The starting design is a 66-residue minibinder that lays one strand alongside a strand of human Rab-like protein 3, with a helix meeting the target on either side.

Target sequence: MASLDRVKVLVLGDSGVGKSSLVHLLCQNQVLGNPSWTVGCSVDVRVHDYKEGTPEEKTYYIELWDVGGSVGSASSVKSTRAVFYNSVNGIIFVHDLTNKKSSQNLRRWSLEALNRDLVPTGVLVTNGDYDQEQFADNQIPLLVIGTKLDQIHETKRHEVLTRTAFLAEDFNPEEINLDCTNPRYLAAGSSNAVKLSRFFDKVIEKRYFLREGNQIPGFPDRKRFGAGTLKSLHYD

Starting design: GRPLTRTEERHNRRGNRQLHVNIIEVDGKQRFHVVRKLLRAQIPIQTEIYILTFAELWAYLVRFQQ

Modelled complex:
């Protein structure tokens, strides 16, 4: 029987933005002393209390899939990364606030994760543009995390913190900025902790509590972004 | 160290799984070095190691996610 208490969240962003340090902080509530590079993919687990403090509270396991590589990679490398994009319930995009290019590249990461780079313009399912709009309505939750906040001089903060505004028009994601070496940015009750908890609650709700057609609560939606929506108008 | 929350205590008793997938080359062909660990209180208690083709990795990950 498939587990009914796990969700998969991709963690995407350029090499060097601190994805492994972030995942360690999120999963182990500890600062990673010697961060390492992720070459392919690493999976670790965060324990999360869904709707904490309410009668609906339940423990879920958030699998954070830290996918390595560069968004500018050759087509064969991009196709290899796609193997990790199966059955994804949420995405965290990570950029380095000290590195403008990493922020700009979130556009390219978002296109790859939503299969825009791997699928020509148009279409997802055999019945045309209507199916594409259907899948847009079922878009998975997104979160943007900016790292290295403590390295940003006050005179630059406004400019730096608006670099990802282009995502807001299309996706309106939650946004968190922090320093992975300071766990107080995610302390209980902080605005970042509230945003993070809200994001994971949405991921769980999308996976287990939404009814779309004949779906039964607690069973995964078979229509997945990317893999399940890559069909052209000419496929069954 | 520091005291664990109730949720962390339940997680430690159930165990935690980790997966590491590295892309490698064997005889000029792409392969995937897969290490799966089951941890209890941050200590590996089971380790599985595979070298898989792309098709085998795809099938493995479908089963891992179930």
């Amino acid at each position: 029987m498939a587990s009914l208490d796990r969700v998969k969240v991709l963690v995407l962003g350029d090499s060097g933005v601190g994805k492994s340090s972030l995942v360690h902080l999120l999963c182990q509530n500890q600062v990673l002393g010697n961060p390492s590079w992720t070459v392919g993919c690493s999976v670790d687990v965060r324990v999360h209390d869904y709707k904490e403090g309410t009668p609906e509270e339940k423990t879920y396991y958030i699998e954070l899939w830290d996918v390595g590589g560069s968004v500018g990679s050759a087509s064969s490398v991009k196709s290899t990364r796609a193997v990790f994009y199966n059955s994804v319930n949420g995405i965290i995009f990570v950029h380095d606030l000290t590195n403008k290019k990493s922020s700009q590249n979130l556009r390219r990461w978002s296109l790859e994760a939503l299969n825009r780079d791997l699928v020509p313009t148009g279409v997802l399912v055999t019945n045309g543009d209507y199916d594409q709009e259907q899948f847009a309505d079922n878009q998975i939750p997104l979160l943007v995390i900016g790292t290295k906040l403590d390295q940003i001089h006050e005179t630059k903060r406004h400019e730096v913190l608006t670099r990802t505004a282009f995502l807001a028009e299309d996706f309106n994601p939650e946004e968190i900025n922090l320093d992975c070496t300071n766990p107080r940015y995610l302390a209980a009750g902080s605005s970042n902790a509230v945003k993070l908890s809200r994001f994971f609650d949405k991921v769980i709700e999308k996976r287990y509590f939404l009814r779309e057609g004949n779906q039964i609560p607690g069973f995964p939606d078979r229509k997945r972004f990317g893999a399940g929506t890559l069909k052209s108008l000419h496929y069954d | 160290g520091r005291p664990l929350t109730r949720t962390e205590e339940r997680h430690n008793r159930r165990g935690n799984r980790q997966l590491h997938v590295n892309i490698i080359e064997v005889d000029g062909k792409q392969r995937f070095h897969v290490v799966r660990k089951l941890l209890r209180a941050q200590i590996p208690i089971q380790t599985e190691i595979y070298i898989l083709t792309f098709a085998e990795l795809w099938a493995y990950l479908v089963r891992f996610q179930q």

All structures and binding effects described here come from computation, not experiment.

The binder's Leu19 and Val21, in its first strand, form backbone hydrogen bonds with the target's Val43 and Cys41. Its first helix lies near target Val47 and Asp49, while its second covers target Thr80, Val83, Phe84 and Trp65.

The first variant, H20R, replaces a first-strand histidine that hydrogen bonds to target Ser42. Predicted binding is essentially unchanged. The arginine reaches target Pro35 instead, apparently trading one contact for another, and the starting design stays.

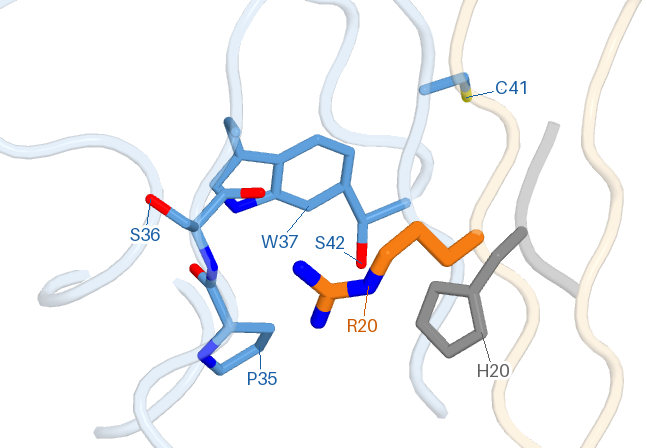
H20R near target Pro35 and Ser42, with the old side chain gray, the new one orange and target residues blue. The close-ups each come from a single predicted structure, whose polar contacts are dashed; only those that persist from model to model count as bonds in the text.

H11Y, F54Y and F64Y alter helical residues that rest on target Val47, on Thr80 and Val83, and on Trp65, respectively. The variant is level with the start by the score and is not kept. Binder Tyr11 and Tyr64 add hydrogen bonds, but Tyr54 leaves target Thr80, so gains and losses may cancel.

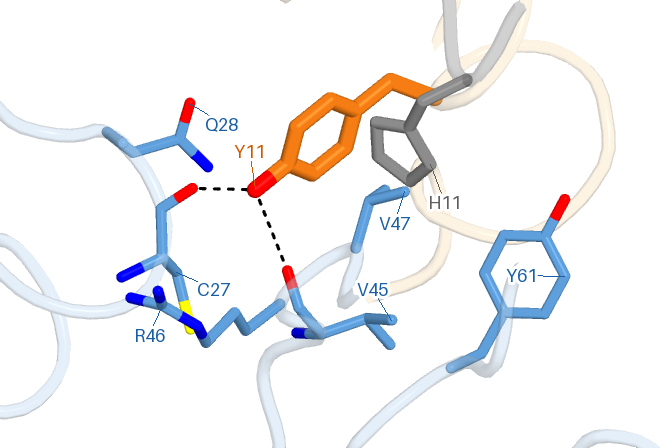
H11Y beside target Cys27, Val45 and Val47.

R14L replaces a loop arginine that forms a salt bridge with target Asp5 and both hydrogen bonds to and lies against Tyr61. Predicted binding holds steady, and the start remains the reference. Leucine still touches target Tyr61, suggesting that the polar links are dispensable.

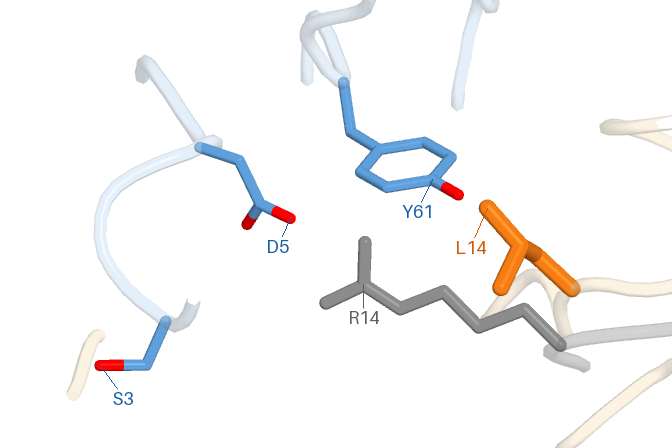
R14L with target Asp5 and Tyr61.

L19T changes the strand leucine that meets target Val43 through both backbone and side chain. It is predicted to weaken binding. Threonine keeps the backbone bond but loses the packing, probably because it is shorter and more polar.

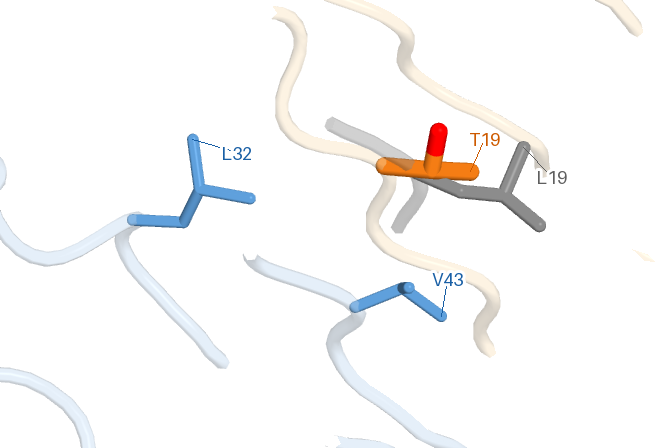
L19T near target Leu32 and Val43.

N16Y, L19H and Q42Y replace the strand asparagine touching target Asp44 and Val45, the leucine on target Val43, and a loop glutamine bonded to target Gln28. The variant is far inferior by the score. It cannot be placed reliably on the target, so no single replacement can be blamed.

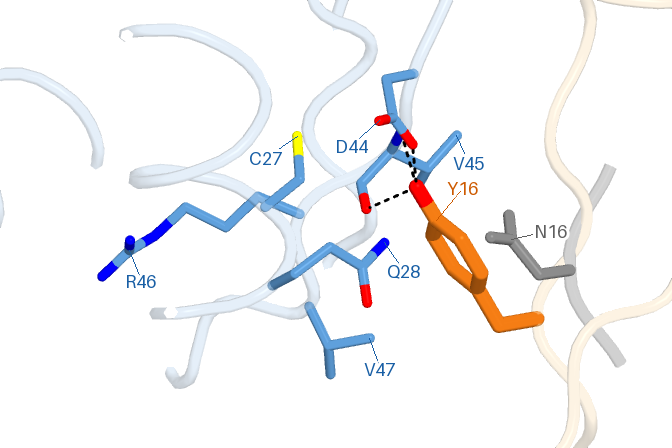
N16Y with target Asp44, Val45 and Arg46.

In the second helix, F64D replaces a phenylalanine lying against target Trp65. This is predicted to impair binding. The aspartate has a backbone hydrogen bond to target Arg6 but leaves Trp65, whose broad ring likely suits an aromatic partner better than a small charged one.

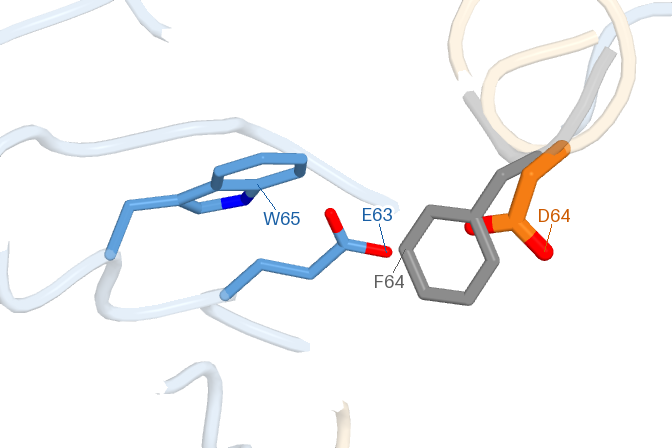
F64D beside target Glu63 and Trp65.

T7K changes a first-helix threonine that touches target Val47 and hydrogen bonds to Asp49. It is predicted to strengthen binding, giving a new best design so far. Lysine lies against target Asp49 and forms a salt bridge with it, so complementary charge is the likely benefit.

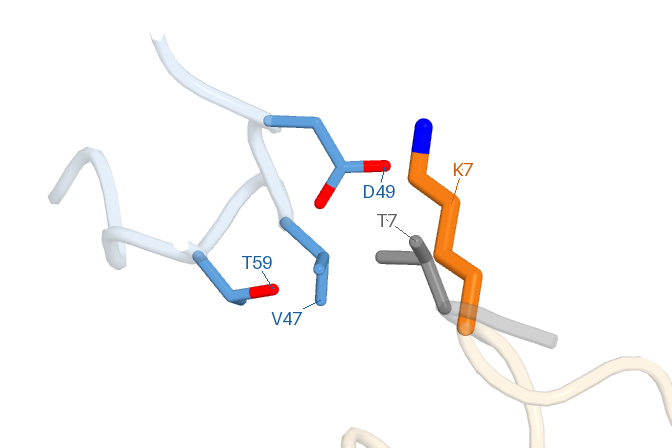
T7K near target Val47 and Asp49.

With Lys7 in the binder, H20R is tried again, on a histidine that here touches target Trp37 and bonds to Ser42. The variant is superior by the score and is carried forward. Arginine now rests on target Ser42, bonds to the Val43 backbone and forms a salt bridge with Asp44. That different placement may explain why a previously neutral replacement helps in this background.

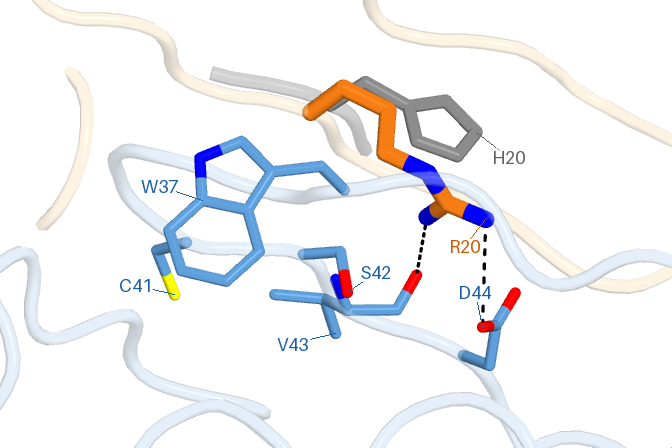
H20R among target Trp37, Ser42, Val43 and Asp44.

R14L, N16T and I23P come together. Binder Arg14 pairs with target Asp5 and touches Tyr61, but sits near the like-charged target Arg6. In the binder's first strand, Asn16 rests on target Val45 and Ile23 grazes target Thr80. The combination is predicted to improve binding and becomes the best design so far.

Binder Leu14 now covers target Val47 and Tyr61, Thr16 meets target Val45 and Tyr61, and Pro23 just brushes target Gly40. Binder Lys7 switches to target Glu52, while Arg10 pairs with target Asp49 and Glu57. Closer packing and less repulsion may both contribute, but the credit cannot be divided, and R14L alone was neutral earlier.

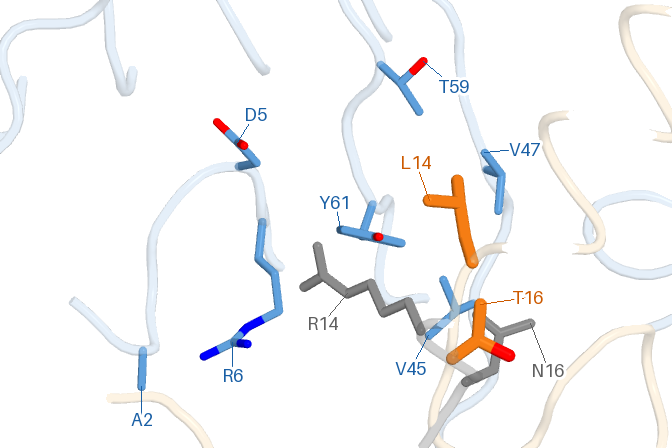
R14L and N16T with target Arg6, Val45, Val47 and Tyr61.

L14I reshapes the loop side chain spanning target Val47 and Tyr61. The result is inferior by the score. Isoleucine retains only the tyrosine contact, perhaps because branching next to the backbone limits its reach.

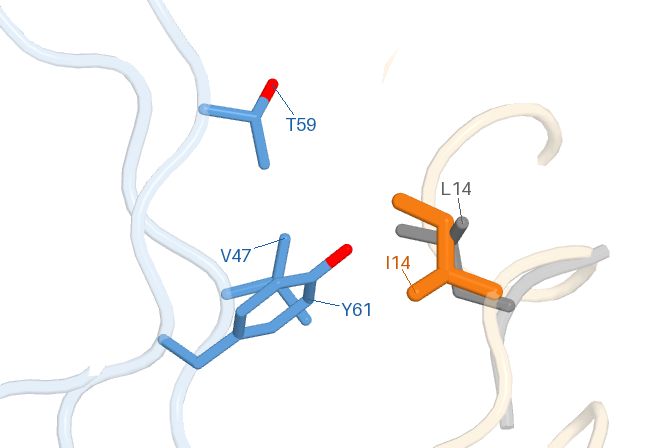
L14I beside target Val47 and Tyr61.

Q18H, L19W and W58V replace the strand glutamine bonded to target Asp44, the leucine on target Val43, and a second-helix tryptophan on target Val83. Together they are predicted to weaken binding greatly. Binder His18 and Trp19 keep those partners, whereas Val58 scarcely reaches its own. Lost helix packing or awkward bulk on the strand could be responsible, but neither is isolated.

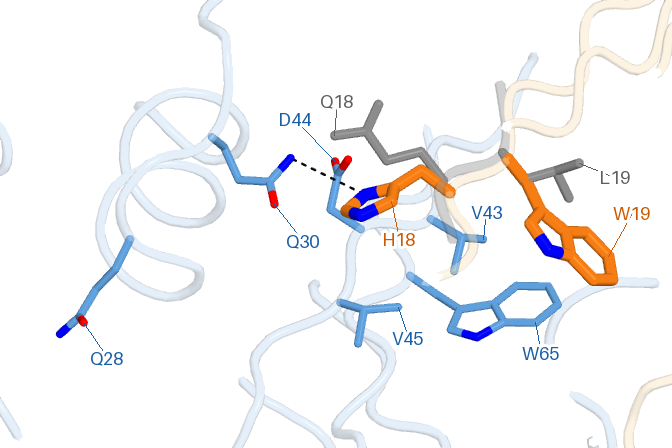
Q18H and L19W near target Gln30, Val43 and Asp44.

R36Y alters a second-strand arginine with no lasting target contact. Predicted binding stays about the same, and the replacement is not kept. Tyrosine finds no regular partner either, as expected for a position outside the interface.

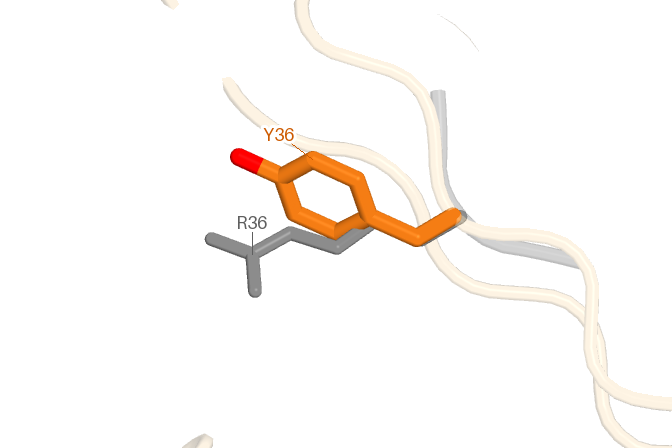
R36Y, with no target residue near enough to draw.

Q18L replaces the glutamine that lies against target Asp44 and hydrogen bonds to it. The variant is inferior by the score to the best design so far. Leucine preserves the packing, but its side chain cannot donate a hydrogen bond, which probably makes it a poorer neighbor for a carboxylate.

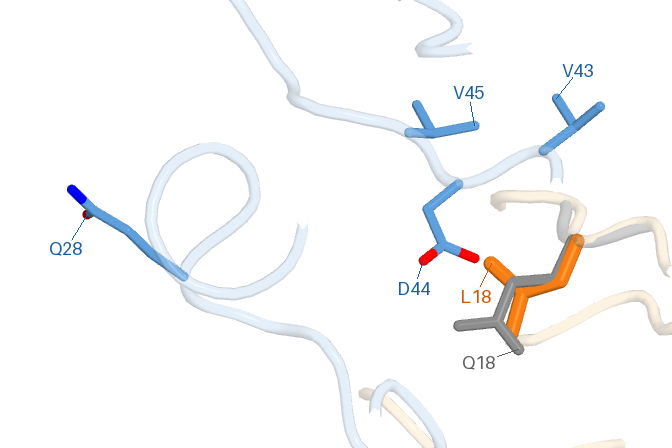
Q18L with target Asp44 and Val45.

Q18N shortens the same partner of target Asp44 by one carbon. It makes no clear difference by the score, so glutamine stays. Asparagine keeps the hydrogen bond without the packing. Read alongside Q18L, this suggests that the bond matters more.

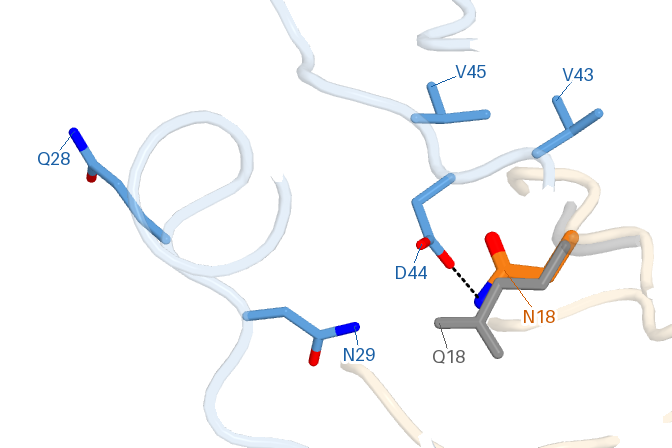
Q18N near target Gln28 and Asp44.

T16M lengthens the strand residue touching target Val45 and Tyr61. Predicted binding is comparable, and threonine is retained. Methionine contacts target Val45 and Val47, so this patch seems to accept more than one way of being covered.

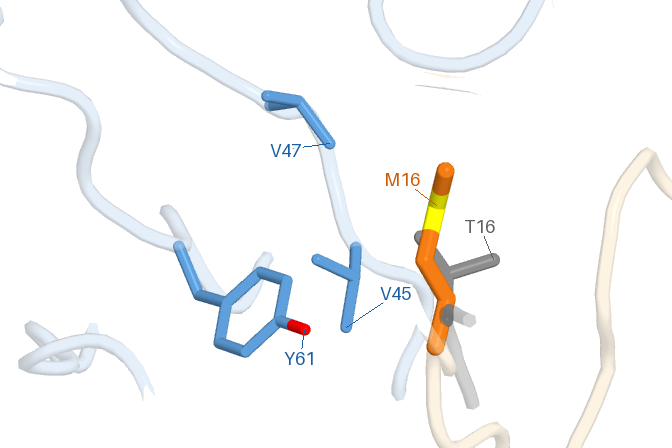
T16M among target Val45, Val47 and Tyr61.

R17Y, V21I and Q42G change a strand arginine paired with target Glu63 beside Arg6, the valine meeting target Cys41 and Phe84, and the loop glutamine on target Gln28. The set is predicted to impair binding. Binder Tyr17 exchanges the salt bridge for a hydrogen bond and wider packing, Ile21 keeps both partners, and Gly42 loses contact. Either the missing charge pair or the released loop might explain the decline.

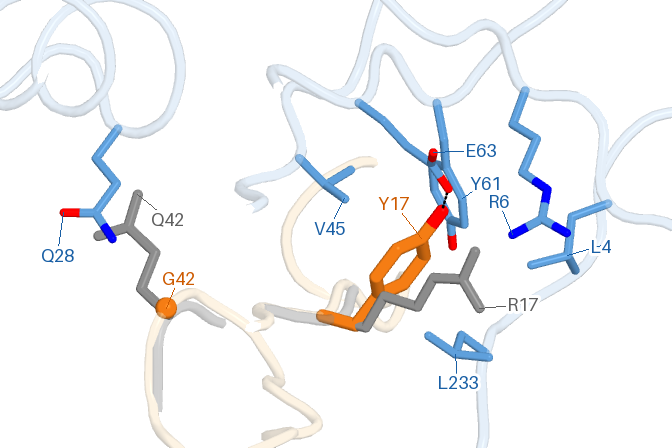
R17Y and Q42G with target Arg6, Gln28, Tyr61 and Glu63.

K7H, L19V and Q65D replace the lysine paired with target Glu52, the leucine on target Val43, and a second-helix glutamine that bonds to target Lys8 and Asn86 and touches Trp65. This variant is far inferior by the score. No dependable binding arrangement emerges, leaving no contacts to explain the result.

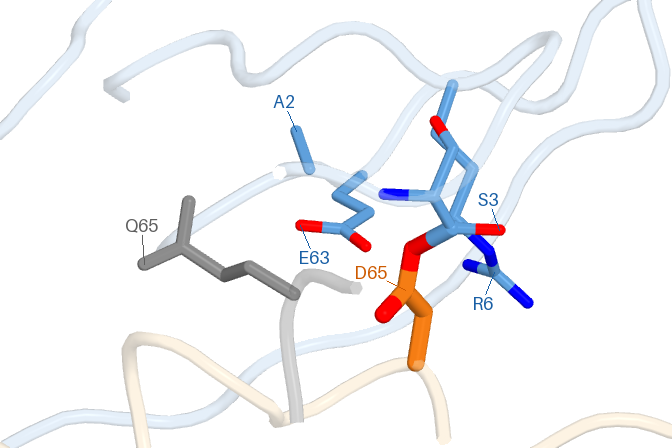
Q65D near target Ser3, Arg6 and Glu63, with the previous binder overlaid on the new pose.

The best design overall carries T7K, R14L, N16T, H20R and I23P. It is far superior to the start by the score, and its interface is predicted with confidence.

Final design: GRPLTRKEERHNRLGTRQLRVNPIEVDGKQRFHVVRKLLRAQIPIQTEIYILTFAELWAYLVRFQQ

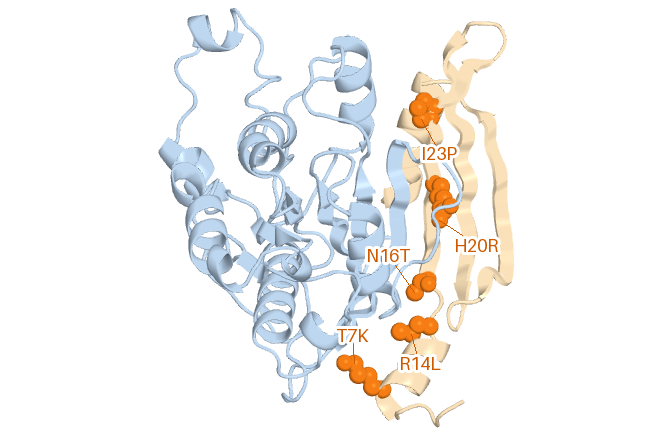
The final complex, with the target pale blue, the binder pale orange and side chains that differ from the start as orange spheres.

For this target, the predictions favor a binder strand paired with target Cys41 and Val43, with leucine at binder position 19 and a hydrogen bond donor at 18 facing target Asp44. They also favor large hydrophobic side chains along the second helix, most clearly an aromatic at 64 against target Trp65, with binder Phe54, Trp58 and Leu61 covering the patch around target Val83.

On the first helix, positive charge at 7 and 10 complements target Asp49, Glu52 and Glu57. Leucine is preferred to isoleucine at binder position 14, while 16 accepts threonine or methionine. Arginine at 20 helps in the Lys7 background, although it has no steady contact in the final model.

The predictions disfavor aspartate at binder position 64, leucine at 18 and threonine at 19. Every other variant that replaces binder Leu19 also fares poorly, though always with accompanying replacements. Changes to binder Arg17, Val21, Gln42, Trp58 and Gln65 likewise appear only in unfavorable combinations, so their individual importance remains uncertain.